# Mutations in a nanobody designed against a bacterial tyrosine specific protein phosphatases domain-containing protein

Target sequence: MSEKNYHALIKDRIFIGGADDVHDVMKNEKVDVIFDLRAEAPEEASDYNRIHSPIVDDEERQEEAIKKAINEVVNAYNEGKKIYFHCMGGSNRTGTVAVGTLLDLGQANTIDAAEEIAKSARPKINVKPEMKEALKNIYPNA

Starting nanobody, numbered sequentially along the chain: DVQLQASGGGSVQAGGSLRLSCVASQNILSYALLGWYRQVPGSQRERVALIGILQILYAGSVEGRFTISRDNAKNSIYLQMNNLKPEDSAVYYCRAFDRGDYWGQGTQVTVSS

In silico complex, binder last:
């Protein structure tokens, strides 16, 4: 069996990765919904259950976009859905939403601990300083 | 003010087993991220296993051979190491992490071929 290039953030419930792994995760994991975090992606309809939740590069709107994406993932999780979310490479934007999701679901109490979980699941995770600042504003006790 | 005390290391031949234990001085194991890390001299510590609230994560090199567990009543975490290989030789450190970052003193594991 080929090695998977996407990873489970929460076993059997939440998967994370890059844009190139969407069809593999759909085939292997039977996900119910896919969140596309790429601001550069088109709004066009797709042949799978896709929600476009872009993380924009505008610093005034970026924090709100991150908060919205996290809330959407958490809501889907609480509804019992299997989830995949991704950006292009599955590193910064994906890592940011992963950390936020873990914090919101109470799986970690600090940004550093949530990122360690995310990195342990997917070594490519690398949340950049501006994204960590946004997370700190959204979860000020983290 | 949390102290972690690791034990159970030793020398074994390849294919053998060891069980590491780590006892915490306080009842923080219900809330902390718990893990085992290892270090070979001259290298950075590497993650071996983490145990969190919803899932357990293993380094690929040990998956299927090592099992992390915890016993909250005894304030302890464990690492069962089976089918040991010479490349598993290292100092093993337990860690309790989240709203603090606490490390055990380490326990040496030596696997001879």
């Amino acid at each position: 069996m080929s090695e998977k290039n996407y990873h489970a953030l929460i076993k059997d419930r939440i998967f994370i990765g890059g844009a190139d792994d969407v069809h593999d995760v759909m085939k292997n994991e039977k996900v119910d919904v896919i969140f596309d975090l790429r601001a550069e992606a088109p709004e066009e309809a797709s042949d799978y259950n896709r929600i476009h939740s872009p993380i924009v590069d505008d610093e005034e709107r970026q924090e709100e976009a991150i908060k919205k994406a996290i809330n959407e993932v958490v809501n889907a999780y609480n509804e019992g859905k299997k989830i995949y979310f991704h950006c292009m490479g599955g590193s910064n934007r994906t890592g940011t939403v992963a950390v936020g999701t873990l914090l919101d679901l109470g799986q970690a109490n600090t940004i550093d601990a949530a990122e360690e979980i995310a990195k342990s699941a997917r070594p490519k995770i690398n949340v950049k300083p501006e994204m960590k600042e946004a997370l700190k504003n959204i979860y000020p006790n983290a | 003010d949390v102290q972690l005390q690791a034990s159970g290391g030793g020398s074994v031949q390849a294919g053998g087993s060891l069980r590491l234990s780590c006892v915490a001085s306080q009842n923080i194991l219900s809330y902390a991220l718990l893990g085992w890390y290892r270090q070979v001299p001259g290298s950075q510590r590497e993650r071996v296993a983490l145990i969190g609230i919803l899932q357990i994560l293993y380094a690929g090199s040990v998956e299927g051979r090592f099992t992390i567990s915890r016993d909250n009543a005894k304030n302890s975490i464990y690492l069962q190491m089976n089918n040991l290989k010479p490349e598993d030789s290292a100092v093993y450190y337990c860690r309790a992490f989240d709203r603090g970052d606490y490390w055990g003193q380490g326990t040496q594991v030596t696997v001879s071929s």

All structures and changes in binding described here came from computation, not from measurement.

## R95N

In simulations of the complex, the R95N variant bound far less favorably than the parent sequence, which was the starting nanobody. R95, in CDR3, had formed a salt bridge with E116 on a target helix. Asparagine is shorter and uncharged, so it probably could not replace this pairing, and the variant could not be placed reliably on the target.

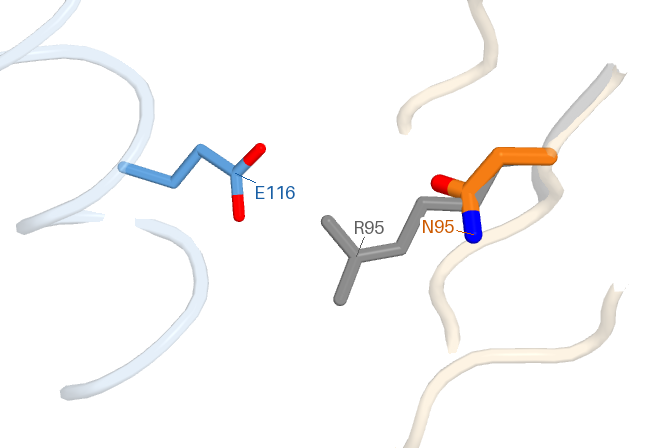
R95N overlaid on the parent's pose near target E116, with the old side chain gray, the new one orange and target residues blue. Each close-up shows one of several predicted models, with close polar atoms joined by dashes; the text goes by what most predictions agree on, which may be fewer bonds.

## L54F

L54F yielded a binder predicted to grip the target less firmly than the parent sequence. In CDR2, L54 had rested against target I10 and Q107, and its backbone had hydrogen-bonded to Q107. The variant's position on the target was uncertain. Phenylalanine kept the nonpolar character, but its broad ring may have fitted this spot poorly.

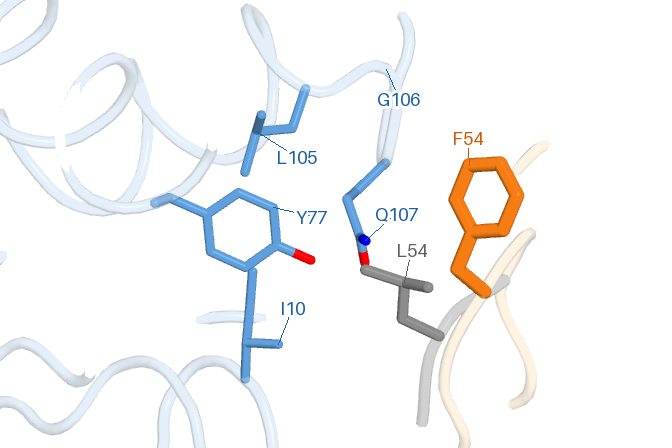
L54F with target I10, Y77 and Q107 among the surrounding residues.

## R95Y

R95Y pushed predicted binding sharply downward, and no dependable model of the complex emerged. Tyrosine offers more reach than asparagine and can donate a hydrogen bond, but it also lacks a positive charge. Both results suggested that the salt bridge to target E116 mattered.

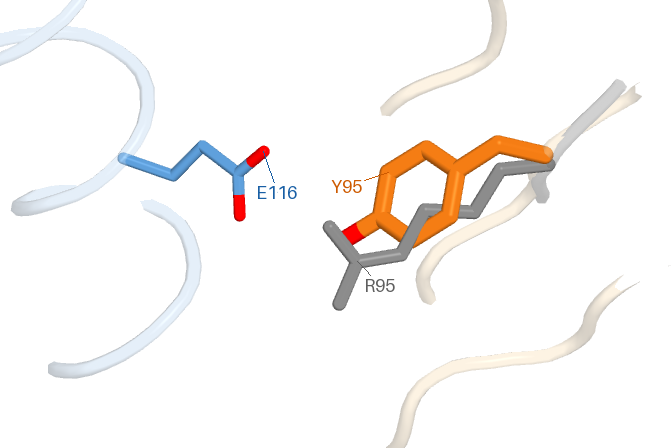
R95Y overlaid on the parent's pose beside target E116.

## Q55M and R99N

The variant carrying Q55M and R99N was expected to lose much of its affinity for the target. Q55, in CDR2, had hydrogen-bonded to the backbone of target L9 and K11 and lain against I10. R99, in CDR3, had contacted target N109 and bonded to the backbone of N141. Methionine lacks glutamine's amide, and asparagine lacks arginine's reach, but the binding geometry was unresolved and neither mutation could be singled out.

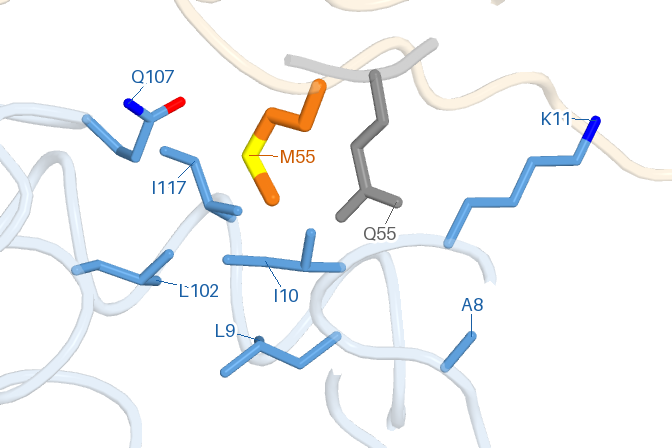
Q55M with the target's A8 to K11 segment, L102, Q107 and I117.

## L57V and R99F

L57V together with R99F was a probable impairment of binding. L57, in CDR2, had covered I117, S120 and A121 on the target helix, which the shorter valine might reach less well. Phenylalanine at binder position 99 could not reproduce the hydrogen bond to target N141. No reliable arrangement was found, and either change could have been responsible.

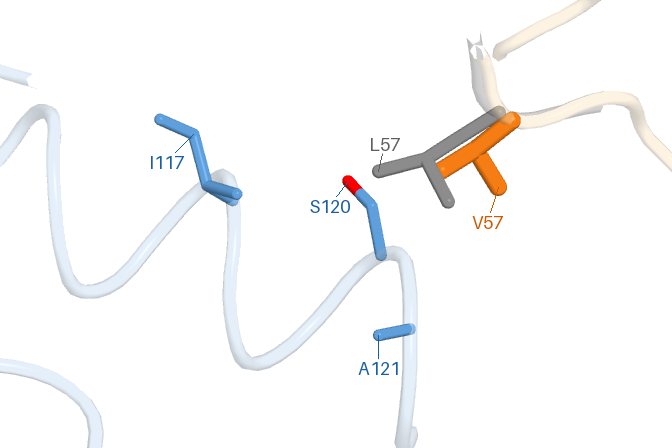
L57V beside target I117, S120 and A121.

## L33Y

The L33Y variant bound far less favorably than the parent sequence in simulations. L33, in CDR1, had sat on a nonpolar patch formed by target A113 and I117. A large ring with a hydroxyl group may have crowded this patch, although the modelled complex was too uncertain to show it.

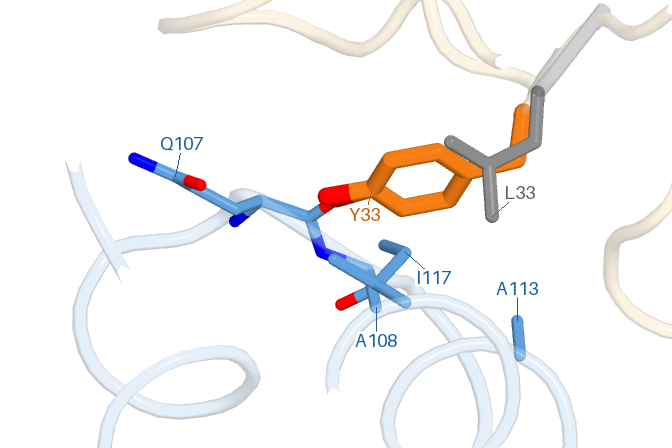
L33Y near target Q107, A108, A113 and I117.

## L33K and L54V

Combining L33K and L54V gave a binder with a much weaker predicted grip on the target and no well-defined placement. Lysine brought a charge to the position facing target A113 and I117, while valine shortened the side chain that had met I10 and Q107. Both plausibly disturbed nonpolar packing, but their effects were not separated.

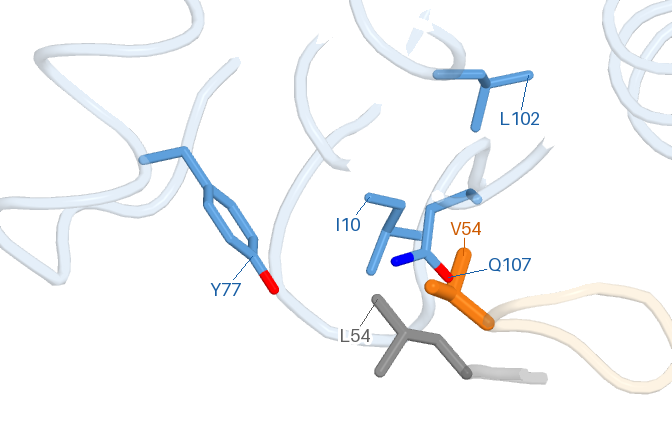
L54V overlaid on the parent's pose among target I10, Y77, L102 and Q107.

## G52V and F97M

G52V with F97M moved predicted binding upward. G52, in CDR2, had made no lasting contact, whereas valine reached the hydrophobic side chain of target I117. In CDR3, F97 had lain against target D112 and A113, and the more flexible methionine kept these contacts while extending to E116.

Elsewhere, binder A32 met target A108, and binder L33 and R95 packed against E116. Hydrogen bonds were lost from binder Y37 to target E116, from the L54 backbone to Q107, and from D98 to the T110 backbone. Fuller coverage of the helix may have outweighed these losses, though the credit could not be divided between the mutations. This variant became the parent sequence.

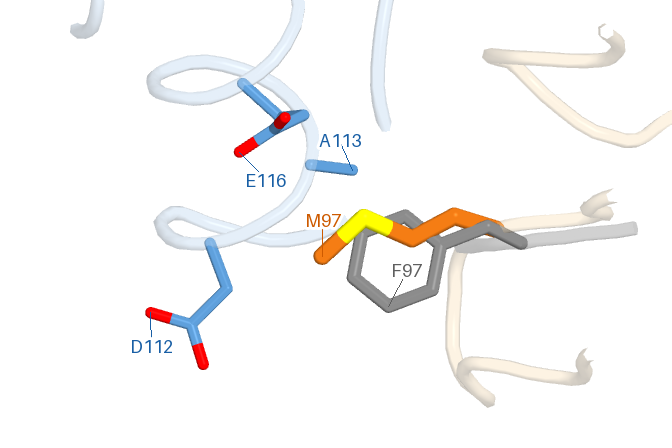
F97M against target D112, A113 and E116.

## A32V and L33R

The A32V and L33R variant was predicted to lose affinity by a wide margin. In the new parent, these CDR1 residues had touched the target closely, A32 at A108 and L33 at E116 and I117. Although arginine might in principle pair with E116, no convincing complex was obtained. The result fitted a preference for leucine at position 33, but the added bulk of V32 could also have contributed.

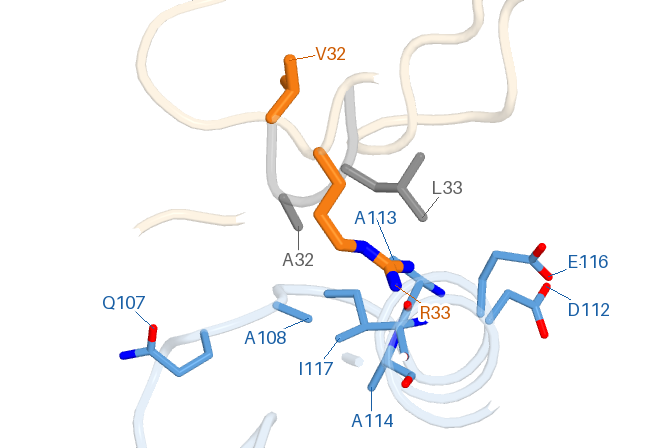
L33R and A32V overlaid on the parent's pose near target A108, A113, E116 and I117.

## L50Y

L50Y probably impaired binding, according to the calculations. L50, in CDR2, had only grazed target S120 in the parent sequence. Tyrosine made fuller contact with it, and binder Q55 gained a hydrogen bond to the backbone of target K11. These added contacts did not explain the decline.

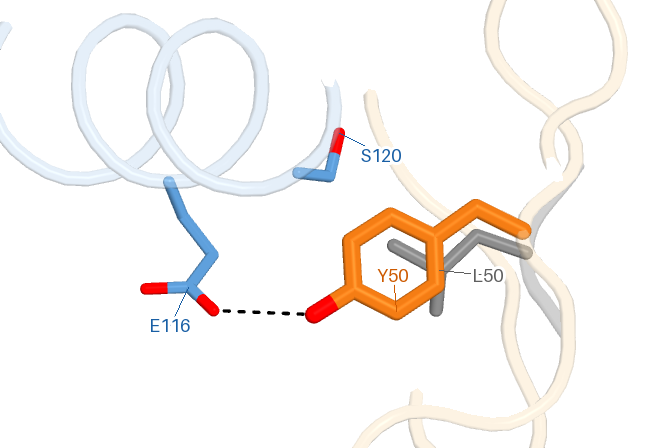
L50Y beside target E116 and S120.

## R95S

In simulations, the R95S variant bound far less favorably than the parent sequence. Arginine had both packed against target E116 and paired with its charge, whereas serine made no persistent contact. Binder M97 also lost its hold on target D112, A113 and E116. Hydrogen bonds from binder Y37 to E116 and from Q55 to the K11 backbone appeared but evidently did not compensate. As with asparagine and tyrosine, the missing salt bridge was the likely cause.

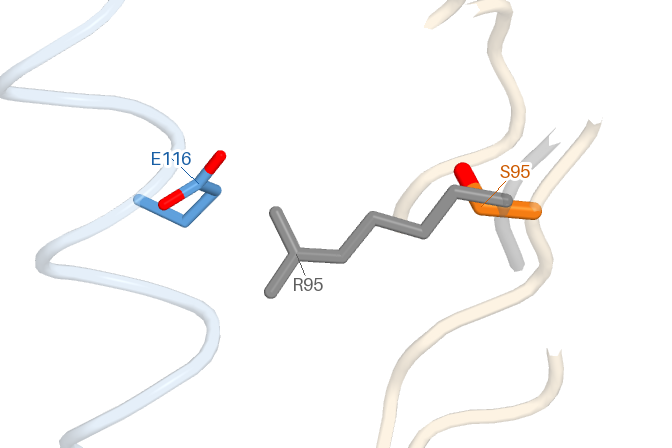
R95S opposite target E116.

## I53P

I53P produced a binder predicted to hold the target more firmly than the parent sequence. Both the old and the new CDR2 residue rested on Q107 in a target loop, so the contacts did not account for the gain. Proline restricts backbone rotation and may have steadied CDR2 in a shape suited to binding. I53P joined G52V and F97M in the parent sequence.

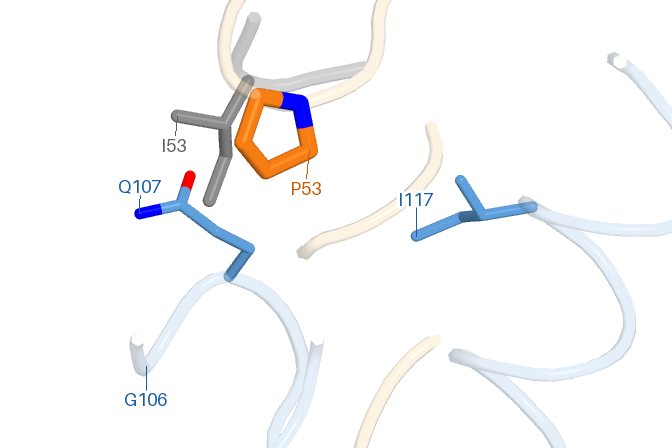
I53P near target G106, Q107 and I117.

## Q55Y

Q55Y drove computed binding downward. In the parent, Q55 had hydrogen-bonded to the backbone of A8 and L9 on a target strand and packed against K11. Tyrosine kept the bond to L9 and lay against L9 and I10, but gave up the bond to A8. Although binder L54 and D98 regained their bonds to target Q107 and the T110 backbone, an amide seemed to suit this strand better than an aromatic ring.

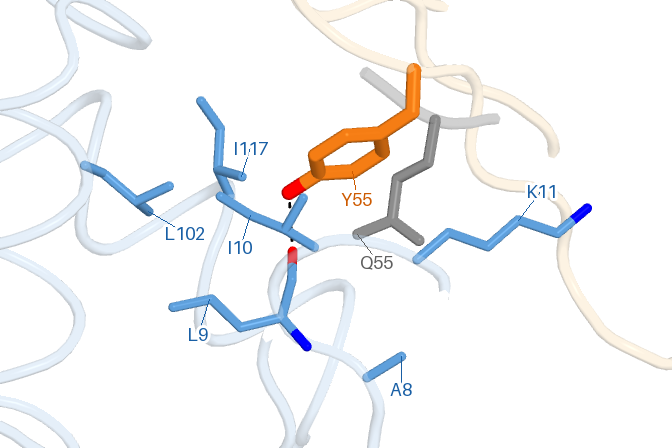
Q55Y along target A8 to K11, with L102 and I117.

## Q55E

The Q55E variant was expected to lose affinity for the target. Glutamate is nearly the same shape as glutamine, yet it only brushed target A8, L9 and K11, and the backbone hydrogen bonds disappeared. Unlike an amide, its carboxylate cannot donate a hydrogen bond to a backbone carbonyl. Together with the methionine and tyrosine variants, this suggested that the glutamine amide was particularly well matched to the strand.

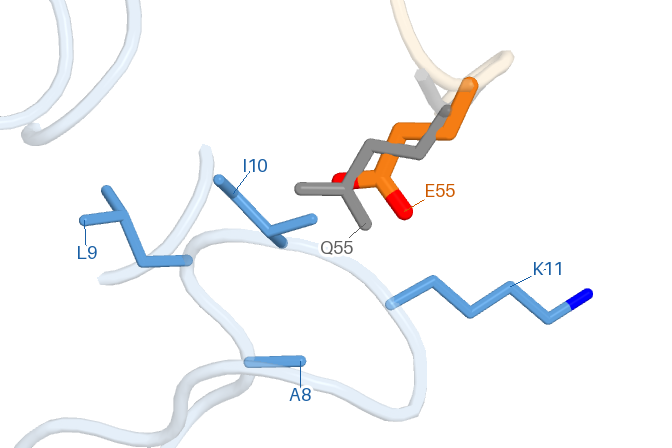
Q55E beside target A8, L9, I10 and K11.

## V52S

The prediction for V52S was a probable impairment. Serine still touched target I117, but being small and polar it presumably covered that side chain less well than valine. Binder Q55 lost its bond to the target A8 backbone, and R99 lost contact with T110. A new salt bridge between framework R47 and target E116 did not offset the changes. With M97 held constant, this comparison supported a role for V52 itself.

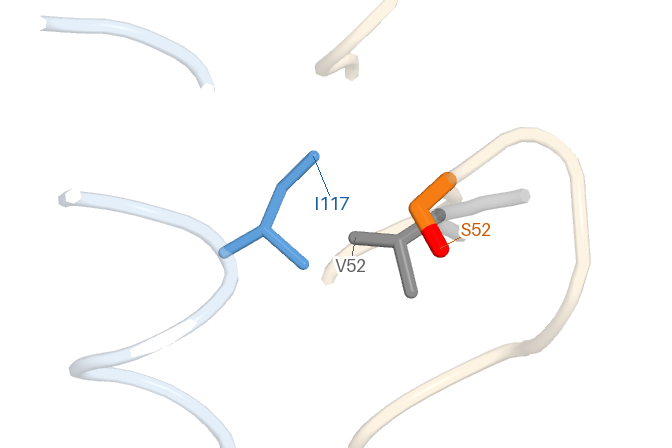
V52S against target I117.

## D98E and R99S

The variant with D98E and R99S bound about as favorably as the parent sequence in simulations. In CDR3, E98 preserved most of what D98 had done, packing on target N109, bonding to its backbone and using its own backbone to bond to T110. It lost the bond to the N109 side chain. S99 only skimmed target T110, giving up arginine's packing on N109 and T110 and its bond to the N141 backbone. Those contacts therefore appeared dispensable, at least alongside E98. Neither mutation was carried forward.

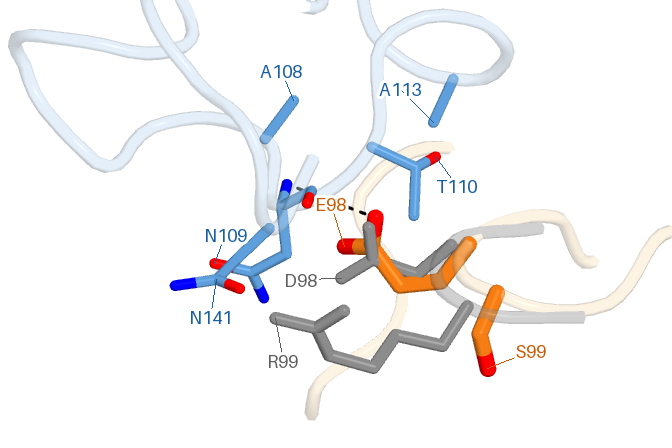
D98E and R99S near target N109, T110 and N141.

## V52L and R99K

V52L with R99K yielded a binder predicted to grip the target about as firmly as the parent sequence. Leucine, like valine, gave target I117 a nonpolar partner. Lysine retained contact with target N109 but not with T110 or N141. Unless the effects cancelled, position 52 tolerated a larger aliphatic residue and the N141 bond again mattered little. The parent was kept.

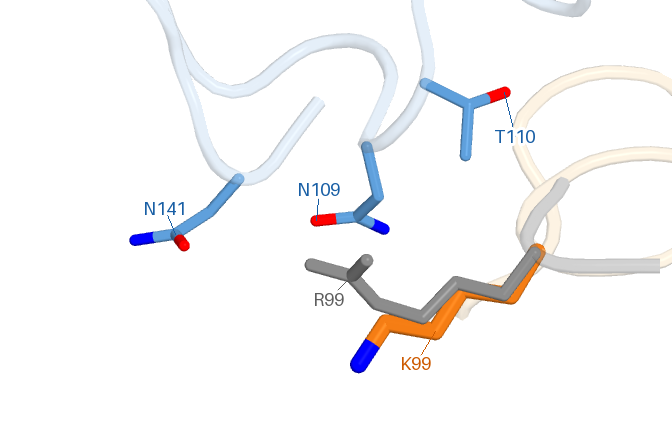
R99K near target N109, T110 and N141.

## M97N

M97N shifted predicted binding downward. Methionine had spanned target D112, A113 and E116, whereas asparagine hydrogen-bonded to D112 and packed only on A113. Binder D101 came close to the like-charged D112, and R99 lost its contacts with target T110 and N141. The new hydrogen bond apparently did not repay the reduced packing and possible repulsion.

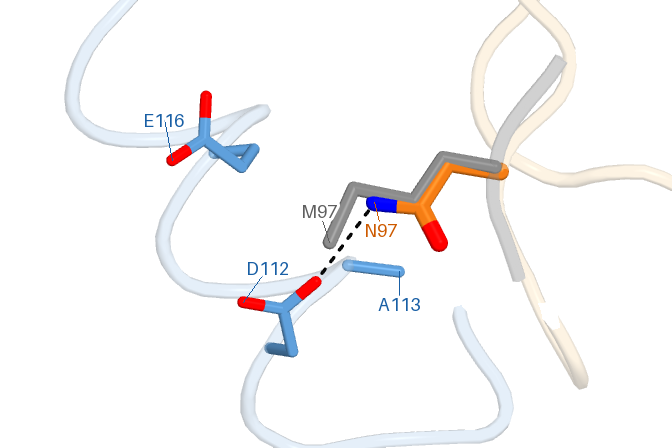
M97N beside target D112, A113 and E116.

## Final design

The best design carried G52V, I53P and F97M. It was predicted to bind far better than the starting nanobody, and its interface was modelled with moderate confidence.

Final sequence: DVQLQASGGGSVQAGGSLRLSCVASQNILSYALLGWYRQVPGSQRERVALIVPLQILYAGSVEGRFTISRDNAKNSIYLQMNNLKPEDSAVYYCRAMDRGDYWGQGTQVTVSS

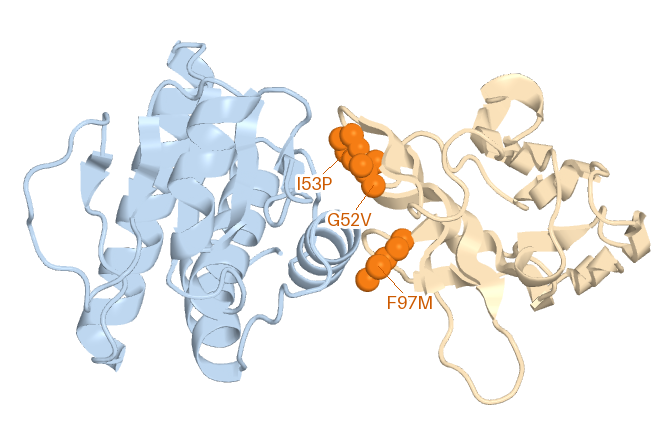
The final complex, with the target pale blue, the binder pale orange and the side chains that differ from the start as orange spheres.

## What the target favored in a binder

The predictions favored arginine at binder position 95, paired with target E116 and surrounded by nonpolar side chains covering the same helix. These were leucine at 33, valine or possibly leucine at 52 against I117, and methionine at 97 across D112, A113 and E116. Binder L57 and R47 continued the interface at S120, although neither was tested alone.

Beside the helix, the predictions favored proline at 53 against target Q107, leucine at 54 against I10 and Q107, and glutamine at 55 to bond with the backbone of A8 and L9. An acidic residue at 98 engaged the target's N109 and T110 loop, while position 99 appeared more permissive, accepting serine or lysine in paired mutations.

The calculations argued against uncharged replacements for R95, aromatic rings at 33, 50, 54 and 55, glutamate at 55, and small polar residues at 52 and 97. Positive charge at 33 also fared poorly, though only in combination with other mutations.